# Reading a nanobody interface with an MbcA/ParS/Xre antitoxin

The target, an MbcA/ParS/Xre antitoxin family protein from Photobacterium leiognathi: MYMNIEYTQKNIRELGLDIFGDEVLFQKWLQTPIPALAGKTPNELCNTKDGRIQVWHVLSAIRYGDFS

The starting binder, a nanobody: DVQLVESGGGLVQPGGSLRLSCAASGRIDSLAISGWFRQAPGKEREFVVAIRGKVRSKDAVSLEGRFTISRDNAKNTVYLQINSLRPEDTAVYYCASNDNPAALRLNLEKEYDYWGQGTLVTVSS

This is the structural model for those sequences.
Amino acid sequence: MYMNIEYTQKNIRELGLDIFGDEVLFQKWLQTPIPALAGKTPNELCNTKDGRIQVWHVLSAIRYGDFS
Amino acid sequence: DVQLVESGGGLVQPGGSLRLSCAASGRIDSLAISGWFRQAPGKEREFVVAIRGKVRSKDAVSLEGRFTISRDNAKNTVYLQINSLRPEDTAVYYCASNDNPAALRLNLEKEYDYWGQGTLVTVSS
Repeated sequence: MYMNIEYTQKNIRELGLDIFGDEVLFQKWLQTPIPALAGKTPNELCNTKDGRIQVWHVLSAIRYGDFS
Repeated sequence: DVQLVESGGGLVQPGGSLRLSCAASGRIDSLAISGWFRQAPGKEREFVVAIRGKVRSKDAVSLEGRFTISRDNAKNTVYLQINSLRPEDTAVYYCASNDNPAALRLNLEKEYDYWGQGTLVTVSS
């Protein structure tokens, strides 16, 4: 995969909706504590650039990764 | 509460195809993840394939890409397409789901809170 990405909330939202296909499901994901984010929610991490980079990487793993 | 009901099982010939359905009822909200498992006679239940949102997993490696999951949100139904059926695919097939969109290991039974009763697929030998 090749991407020139600004890690903005807008770009995270676009990737998230591409993955989940449903605004309600995406919002639920954003509010769910995630082990890959040390138990934090994506919403609370999206307030900083470093947090958005982490959230982006989790979304990318879901989009392109194996579920195992 | 979610109830899952599988259907579409039956007797099929080797090389044939079959589509199983899993209708969800009770709580009508979108389910975050759905998966298919199967249990052949005398064996432990094993993972087949899963879906999260619009992202489908590959089926288990031993199944060689013959199993494909899909979802129809308008009907609140998940499907399992089985192609190139073999006698060893004879099993009870179970639909499973969970409303946690962040579930990590979708191939593990413990990640799923809701289970159907199963539908039997028999492939003649």

The site spans a helical surface and its neighboring loops, mixing greasy target residues such as Ile19, Phe20, Leu25, Trp29, Ile62 and Phe67 with charged ones such as Lys28. The nanobody approaches with all three binding loops, CDR1, CDR2 and CDR3. Numbering runs sequentially along each chain, not by an antibody scheme.

Every structure and outcome here is a computed prediction, not a laboratory measurement. Mutations are always in the binder, and each variant is compared with the current lead, initially the starting design.

## 1. Leu104Tyr and Asn107His

Q: In CDR3, Leu104 grazes target Phe67 and Asn107 rests on target Ser68. Do Leu104Tyr and Asn107His weaken the interaction?

A: No, the predicted interaction is essentially unaffected, and the lead stays. Both new rings only brush Ser68, suggesting that extra aromatic surface finds little to grip here.

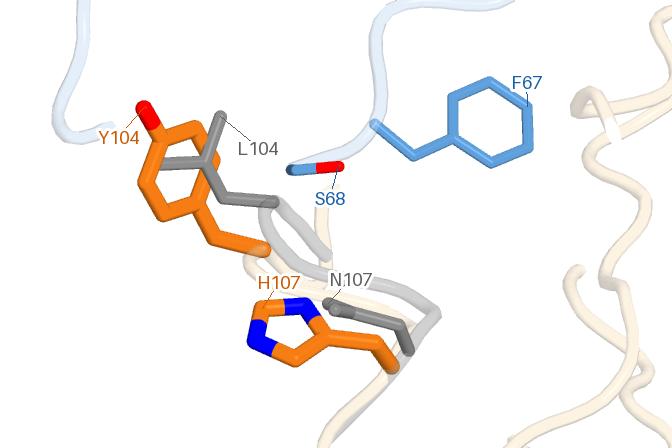
Leu104Tyr and Asn107His near Phe67 and Ser68, with old side chains gray, new ones orange and target residues blue. Here and below, any dashes link polar atoms that lie close in one sampled model; the text goes by what most predictions agree on, which may be fewer bonds.

## 2. Ala32Val and Arg52Ser

Q: Ala32 in CDR1 lightly touches target Leu25, while Arg52 in CDR2 lies against target Phe20 and Ile62. What do Ala32Val and Arg52Ser do to binding strength?

A: Predicted binding strength decreases, and no reliable binding pose emerges. Arginine's long hydrocarbon stem can cover greasy residues that serine cannot reach. That may be the loss, though the mutations are not tested separately.

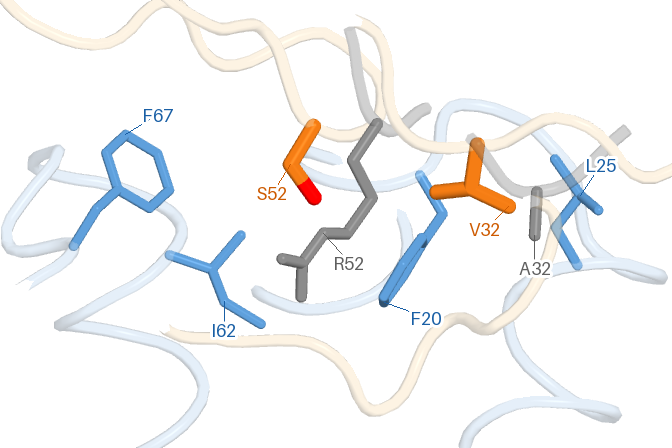
Arg52Ser and Ala32Val with target Phe20, Leu25, Ile62 and Phe67.

## 3. Arg52Gly, Arg56Trp and Asp99Asn

Q: Arg52 covers target Phe20 and Ile62, Arg56 skims target Phe67, and CDR3's Asp99 makes a salt bridge and a backbone hydrogen bond with target Lys28. Do Arg52Gly, Arg56Trp and Asp99Asn bring a gain in affinity?

A: No, they reduce predicted affinity, and the binder's placement becomes uncertain. Glycine removes a packing side chain, asparagine removes the charge that pairs with Lys28, and tryptophan adds bulk. Any of these could contribute.

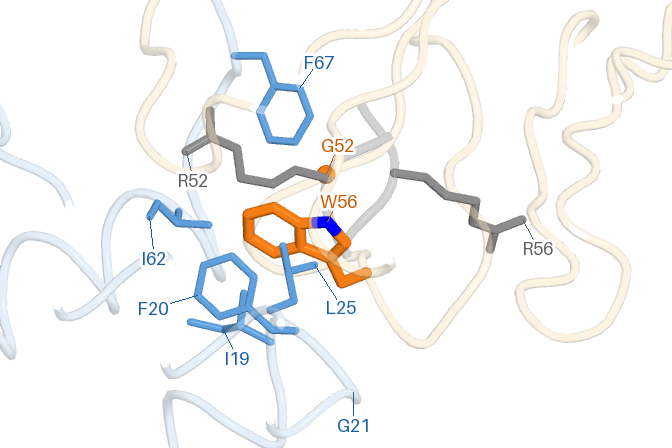
Arg56Trp and Arg52Gly laid onto the earlier design's pose, near target Phe20, Ile62 and Phe67.

## 4. Leu31Lys and Ser57Asp

Q: Leu31 in CDR1 just reaches target Leu25, and Ser57 in CDR2 sits against target Phe67. Do Leu31Lys and Ser57Asp leave the target bound more firmly?

A: No, less firmly in the prediction, with no convincing pose. Both mutations put charge beside hydrophobic residues, where shedding water is probably costly.

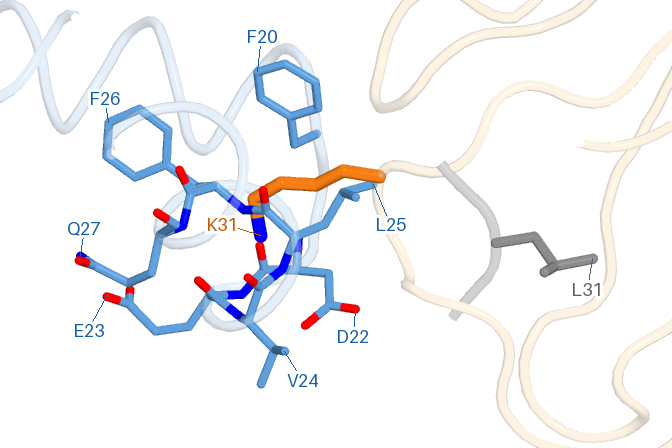
Leu31Lys laid onto the earlier design's pose, near target Phe20, Asp22, Val24 and Leu25.

## 5. Asp29Ser, Asn98Ser and Leu104Gln

Q: Asp29 in CDR1 and Asn98 in CDR3 have no stable target contact, and Leu104 grazes target Phe67. Do Asp29Ser, Asn98Ser and Leu104Gln make a better binder?

A: Yes, this is predicted to be the better binder, and it becomes the current lead. Gln104 settles against target Pro35, Ser29 brushes target Val24 and Leu25, and Ser98 still has no steady partner. The new packing may help, as may removing a negative charge near an acidic stretch of the target, but no mutation can take sole credit.

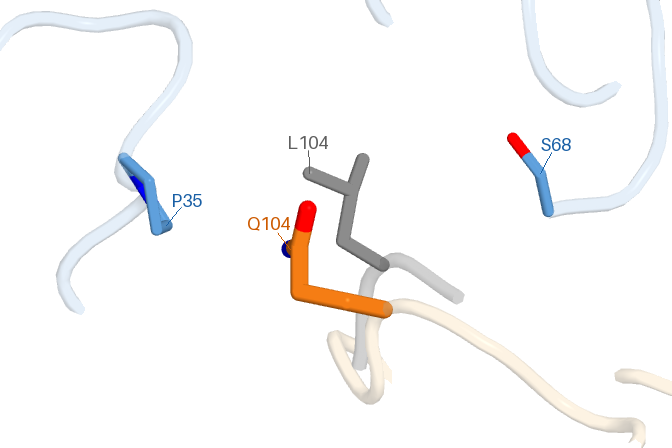
Leu104Gln with target Pro35 and Ser68.

## 6. Ala32Val and Lys54Gly

Q: Ala32 brushes target Leu25. In CDR2, Lys54 lies on target Phe20 and Gly21, and its backbone hydrogen-bonds to that of target Ile19. Do Ala32Val and Lys54Gly weaken the interaction?

A: No, the predicted interaction tightens, and both mutations join the lead. Val32 still only brushes Leu25, but Gly54 now bonds to the backbone of Phe20, and the pose shifts.

Target Asp66 gains a salt bridge with Arg52, packing from Ser57 and a backbone-to-backbone hydrogen bond with Lys58. In exchange, Ser57 leaves Phe67, and Asp99 loses its bonds to target Lys28. Glycine's small size and flexible backbone plausibly let CDR2 reseat, although valine may contribute too.

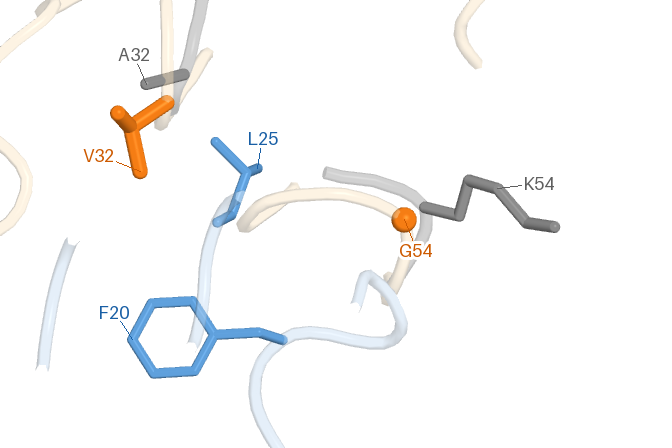
Lys54Gly and Ala32Val near target Phe20 and Leu25, with the old binder laid onto the new pose.

## 7. Gly53Phe and Lys58Arg

Q: In CDR2, Gly53 lightly touches target Phe20 and Leu25. Lys58 bonds to the backbone of target Asp66 and leans on Phe67. How do Gly53Phe and Lys58Arg affect binding strength?

A: Predicted binding strength decreases sharply, leaving no dependable pose. Arginine keeps lysine's charge, so the more drastic mutation is at 53, where a ring may crowd the target or distort the loop.

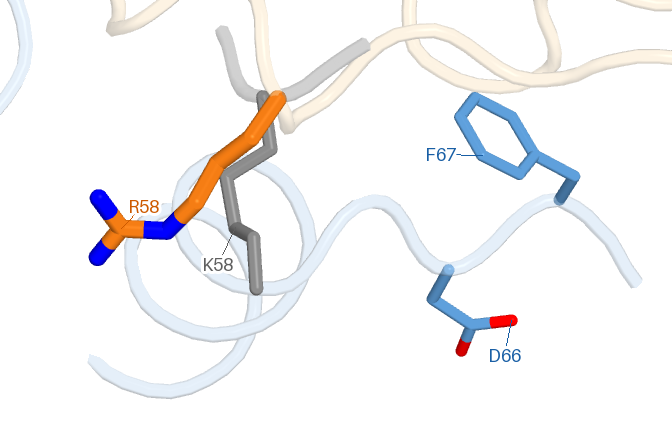
Lys58Arg with target Asp66 and Phe67.

## 8. Ser57Thr and Gln104Val

Q: Ser57 rests on target Asp66, and Gln104 now lies against target Ile62. Are Ser57Thr and Gln104Val gain-of-affinity mutations?

A: No, together they greatly reduce predicted affinity, and the pose is unresolved. Both add branching next to the backbone. Threonine may crowd Asp66, while valine, though greasy, may be too short to reach Ile62.

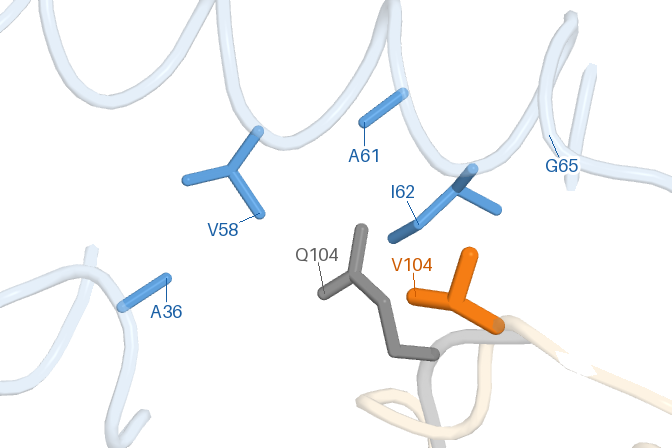
Gln104Val with target Ala36, Val58, Ala61 and Ile62.

## 9. Arg52Lys and Gly53Pro

Q: Arg52 lies on target Phe20 and Ile62 and pairs with Asp66, while Gly53 skims Phe20 and Leu25. Do Arg52Lys and Gly53Pro hold the target more firmly than the current lead does?

A: No, the modelled hold is far less firm, and no pose is trustworthy. Lysine retains the charge but lacks arginine's broad, flat tip, and proline restricts a backbone that glycine leaves free. Either could unseat CDR2.

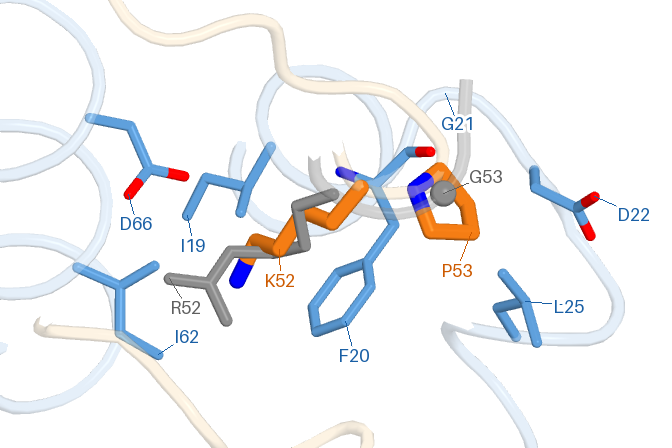
Arg52Lys and Gly53Pro laid onto the earlier design's pose, near target Phe20, Leu25, Ile62 and Asp66.

## 10. Ser30Glu and Pro101Val

Q: Ser30 in CDR1 has no steady partner in this pose, and Pro101 in CDR3 rests on target Lys28 and Thr32. Is the variant with Ser30Glu and Pro101Val a better binder?

A: Yes, it is the better binder by prediction and takes over as lead. Glu30 forms a salt bridge with Lys28, Val101 nestles against target Trp29 and Thr32, and the binder's Val32 now packs on target Leu25. The gain probably reflects some mix of closer hydrophobic contact and an acidic partner for Lys28, a role Asp99 played earlier.

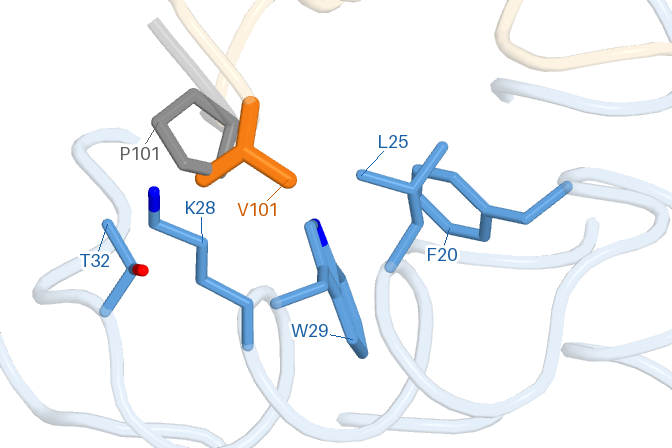
Pro101Val with target Leu25, Lys28, Trp29 and Thr32.

## 11. Val55Pro and Lys58Thr

Q: Val55 in CDR2 sits among target Ile19, Phe20 and Phe67. Lys58 touches Phe67 and bonds to the backbone of Asp66. Do Val55Pro and Lys58Thr weaken the interaction?

A: Yes, the predicted interaction weakens severely, with no clear docking position. Proline may bend the loop away from that hydrophobic cluster, and threonine offers Phe67 less hydrocarbon than lysine does.

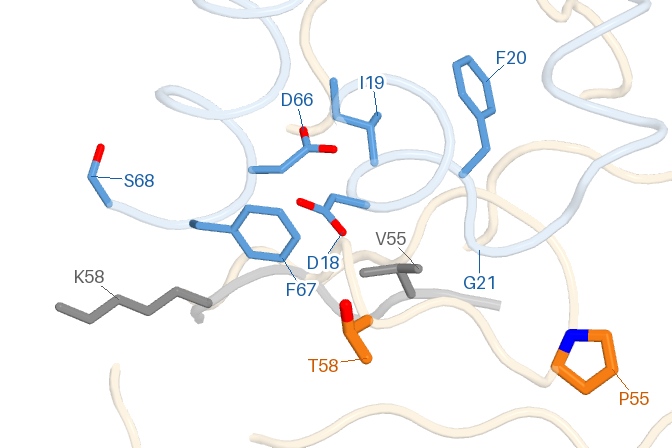
Lys58Thr and Val55Pro laid onto the earlier design's pose, near target Ile19, Phe20, Asp66 and Phe67.

## 12. Arg52Lys and Ser57Lys

Q: Arg52 packs against target Phe20 and pairs with Asp66, which Ser57 also touches. What is the impact of Arg52Lys and Ser57Lys on binding strength?

A: Predicted binding strength falls steeply, and the complex has no settled arrangement. Offering an aspartate more positive charge is evidently not enough. Arginine's geometry may matter at 52, or lysine may be too large at 57.

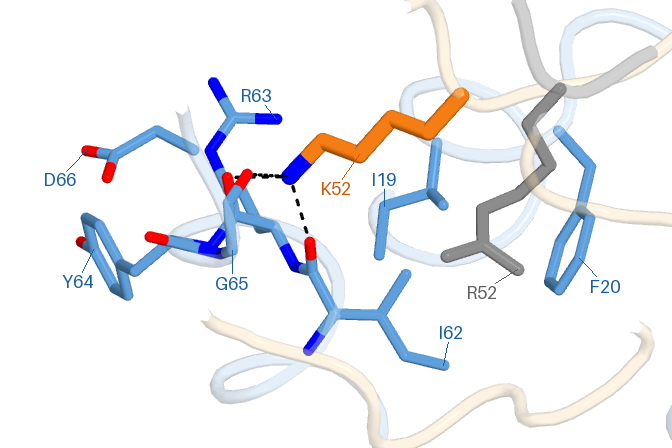
Arg52Lys with target Phe20, Ile62 and Asp66.

## 13. Arg52Ala and Ala102Ser

Q: Arg52 spans target Phe20 and Asp66, while Ala102 in CDR3 lightly touches target Trp29, Thr32, Pro33 and Ile34. Do Arg52Ala and Ala102Ser improve affinity?

A: No, predicted affinity drops heavily, without a credible pose. Alanine can supply neither the salt bridge nor arginine's reach, and serine brings a hydroxyl to a largely nonpolar patch. Every replacement of Arg52 so far accompanies a loss, though always alongside other mutations.

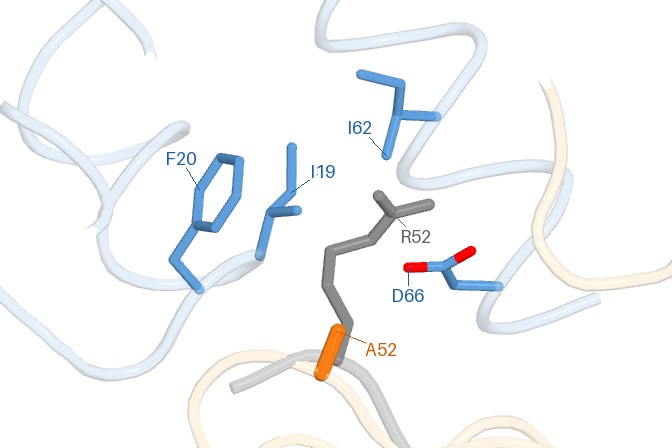
Arg52Ala laid onto the earlier design's pose, near target Phe20, Ile62 and Asp66.

## 14. Gly54Lys and Arg56Tyr

Q: Gly54 hydrogen-bonds to the backbone of target Phe20, and Arg56 grazes target Phe67. Do Gly54Lys and Arg56Tyr leave the target bound more firmly?

A: No, much less firmly in the model. Lys54 returns to the backbone of target Ile19 and packs on Gly21, while Tyr56 finds no stable partner. The pose shifts, Arg52 and Ser57 lose Asp66, and Val55 leaves Phe20. This partly reverses variant 6, supporting the inference that glycine at 54 lets CDR2 engage Asp66.

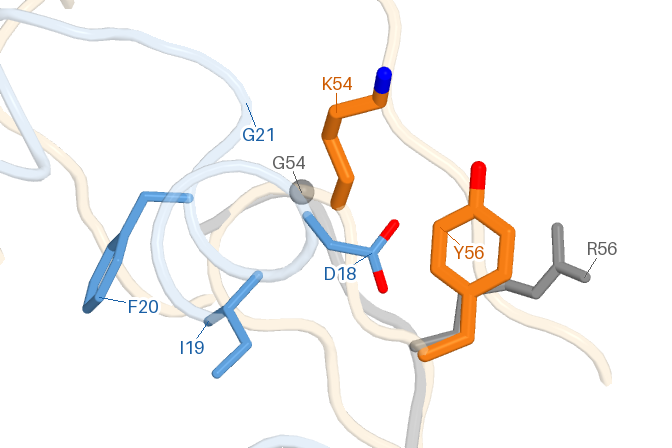
Gly54Lys and Arg56Tyr near target Ile19, Phe20 and Gly21, with the old binder laid onto the new pose.

## 15. Gly53Arg, Val55Gly and Lys58Tyr

Q: Gly53 skims target Phe20 and Leu25, Val55 contacts target Ile19, Phe20 and Phe67, and Lys58 engages Asp66 and Phe67. Do Gly53Arg, Val55Gly and Lys58Tyr give a better binder?

A: No, it is predicted to be a far poorer binder, despite new contacts in a shifted pose. Arg53 lies on Leu25. Tyr58 hydrogen-bonds to the backbone of target Ile62 and Arg63 and packs against Arg63, Tyr64, Gly65 and Phe67. Arg56 pairs with target Asp18 but also presses against the like-charged Arg63.

Meanwhile Gly55 has no steady contact, Arg52 loses Phe20 and Asp66, and Ser57 loses Asp66. The new contacts apparently cannot replace these central ones.

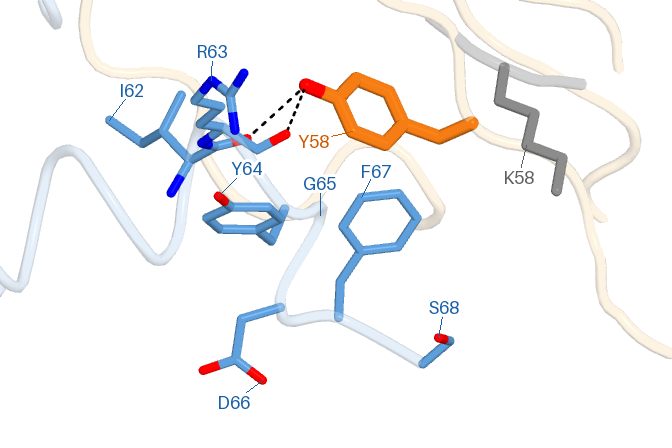
Lys58Tyr with target Ile62, Arg63, Tyr64, Gly65 and Phe67.

## 16. Val55Gly and Gln104Arg

Q: Val55 nestles among target Ile19, Phe20 and Phe67, and Gln104 rests on target Ile62. Do Val55Gly and Gln104Arg weaken the interaction?

A: Yes, the predicted interaction is much weaker, and the binder cannot be placed reliably. Glycine likely leaves a gap in the hydrophobic cluster, while arginine brings bulk and charge to a greasy surface.

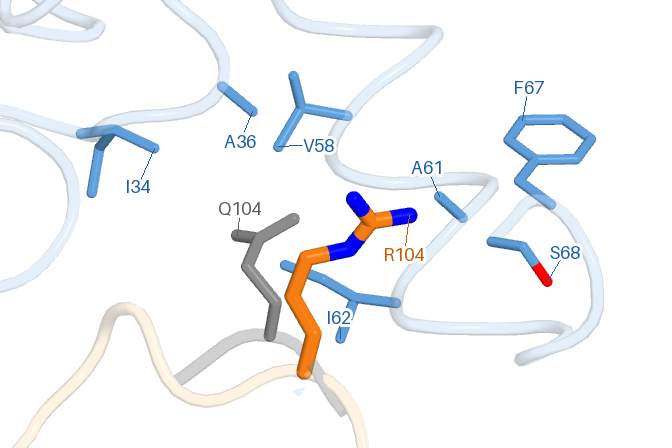
Gln104Arg with target Ile34, Val58, Ile62 and Phe67.

## 17. Gly53Asn and Ala102Ser

Q: Gly53 brushes target Phe20 and Leu25, and Ala102 brushes target Trp29, Thr32, Pro33 and Ile34. How do Gly53Asn and Ala102Ser change binding strength?

A: Predicted binding strength decreases greatly, again with no dependable pose. Both add polar groups near nonpolar surface. The light original contacts explain little, but these positions may need to stay small.

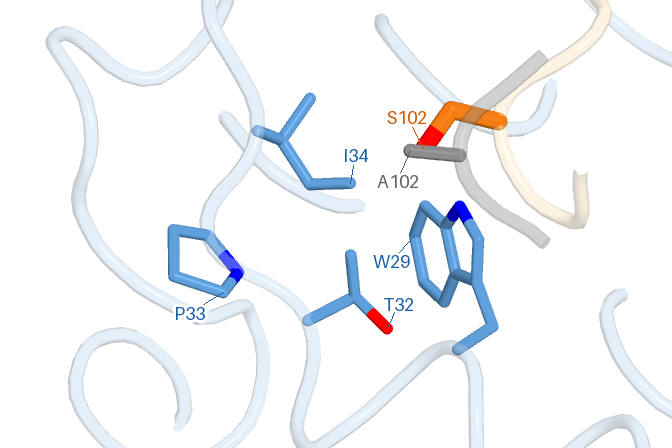
Ala102Ser with target Trp29, Thr32, Pro33 and Ile34.

## What this target wants

The best design is variant 10, carrying Asp29Ser, Ser30Glu, Ala32Val, Lys54Gly, Asn98Ser, Pro101Val and Leu104Gln. It is predicted to bind far better than the start, with moderate confidence in its interface.

Its sequence: DVQLVESGGGLVQPGGSLRLSCAASGRISELVISGWFRQAPGKEREFVVAIRGGVRSKDAVSLEGRFTISRDNAKNTVYLQINSLRPEDTAVYYCASSDNVAAQRLNLEKEYDYWGQGTLVTVSS

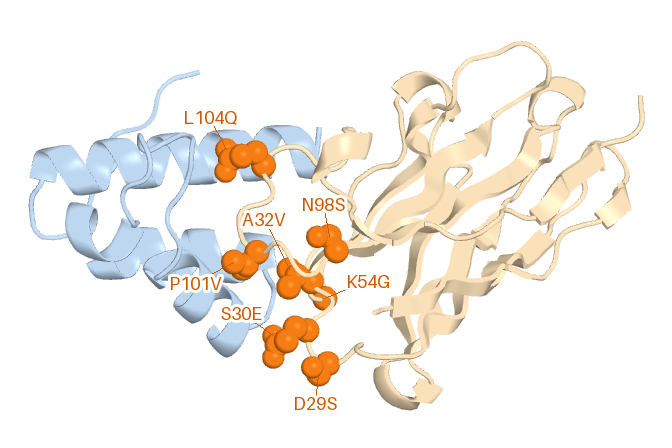
The whole final complex, with the target pale blue, the binder pale orange and side chains that differ from the start as orange spheres.

The predictions favor an interface centered on CDR2. Arg52 covers target Phe20 and pairs with Asp66, Gly54 bonds to the Phe20 backbone, and hydrophobic Val55 sits among Ile19, Phe20 and Phe67. Small Ser57 fits against Asp66, while Lys58 bonds to that residue's backbone and leans on Phe67.

Around this core, they favor an acid at binder position 30 for target Lys28, and compact greasy side chains at 32 for Leu25 and at 101 for Trp29 and Thr32. A long, neutral glutamine at 104 suits target Ile62, and Leu106 rests against Asp66.

They disfavor replacing Arg52, even with lysine, adding side chains at 53 or 54, putting glycine or proline at 55, enlarging 57, replacing Lys58, and making 102 polar. Because every variant combines mutations, these preferences are inferences. The most consistent is to preserve CDR2's hold on both Phe20 and Asp66.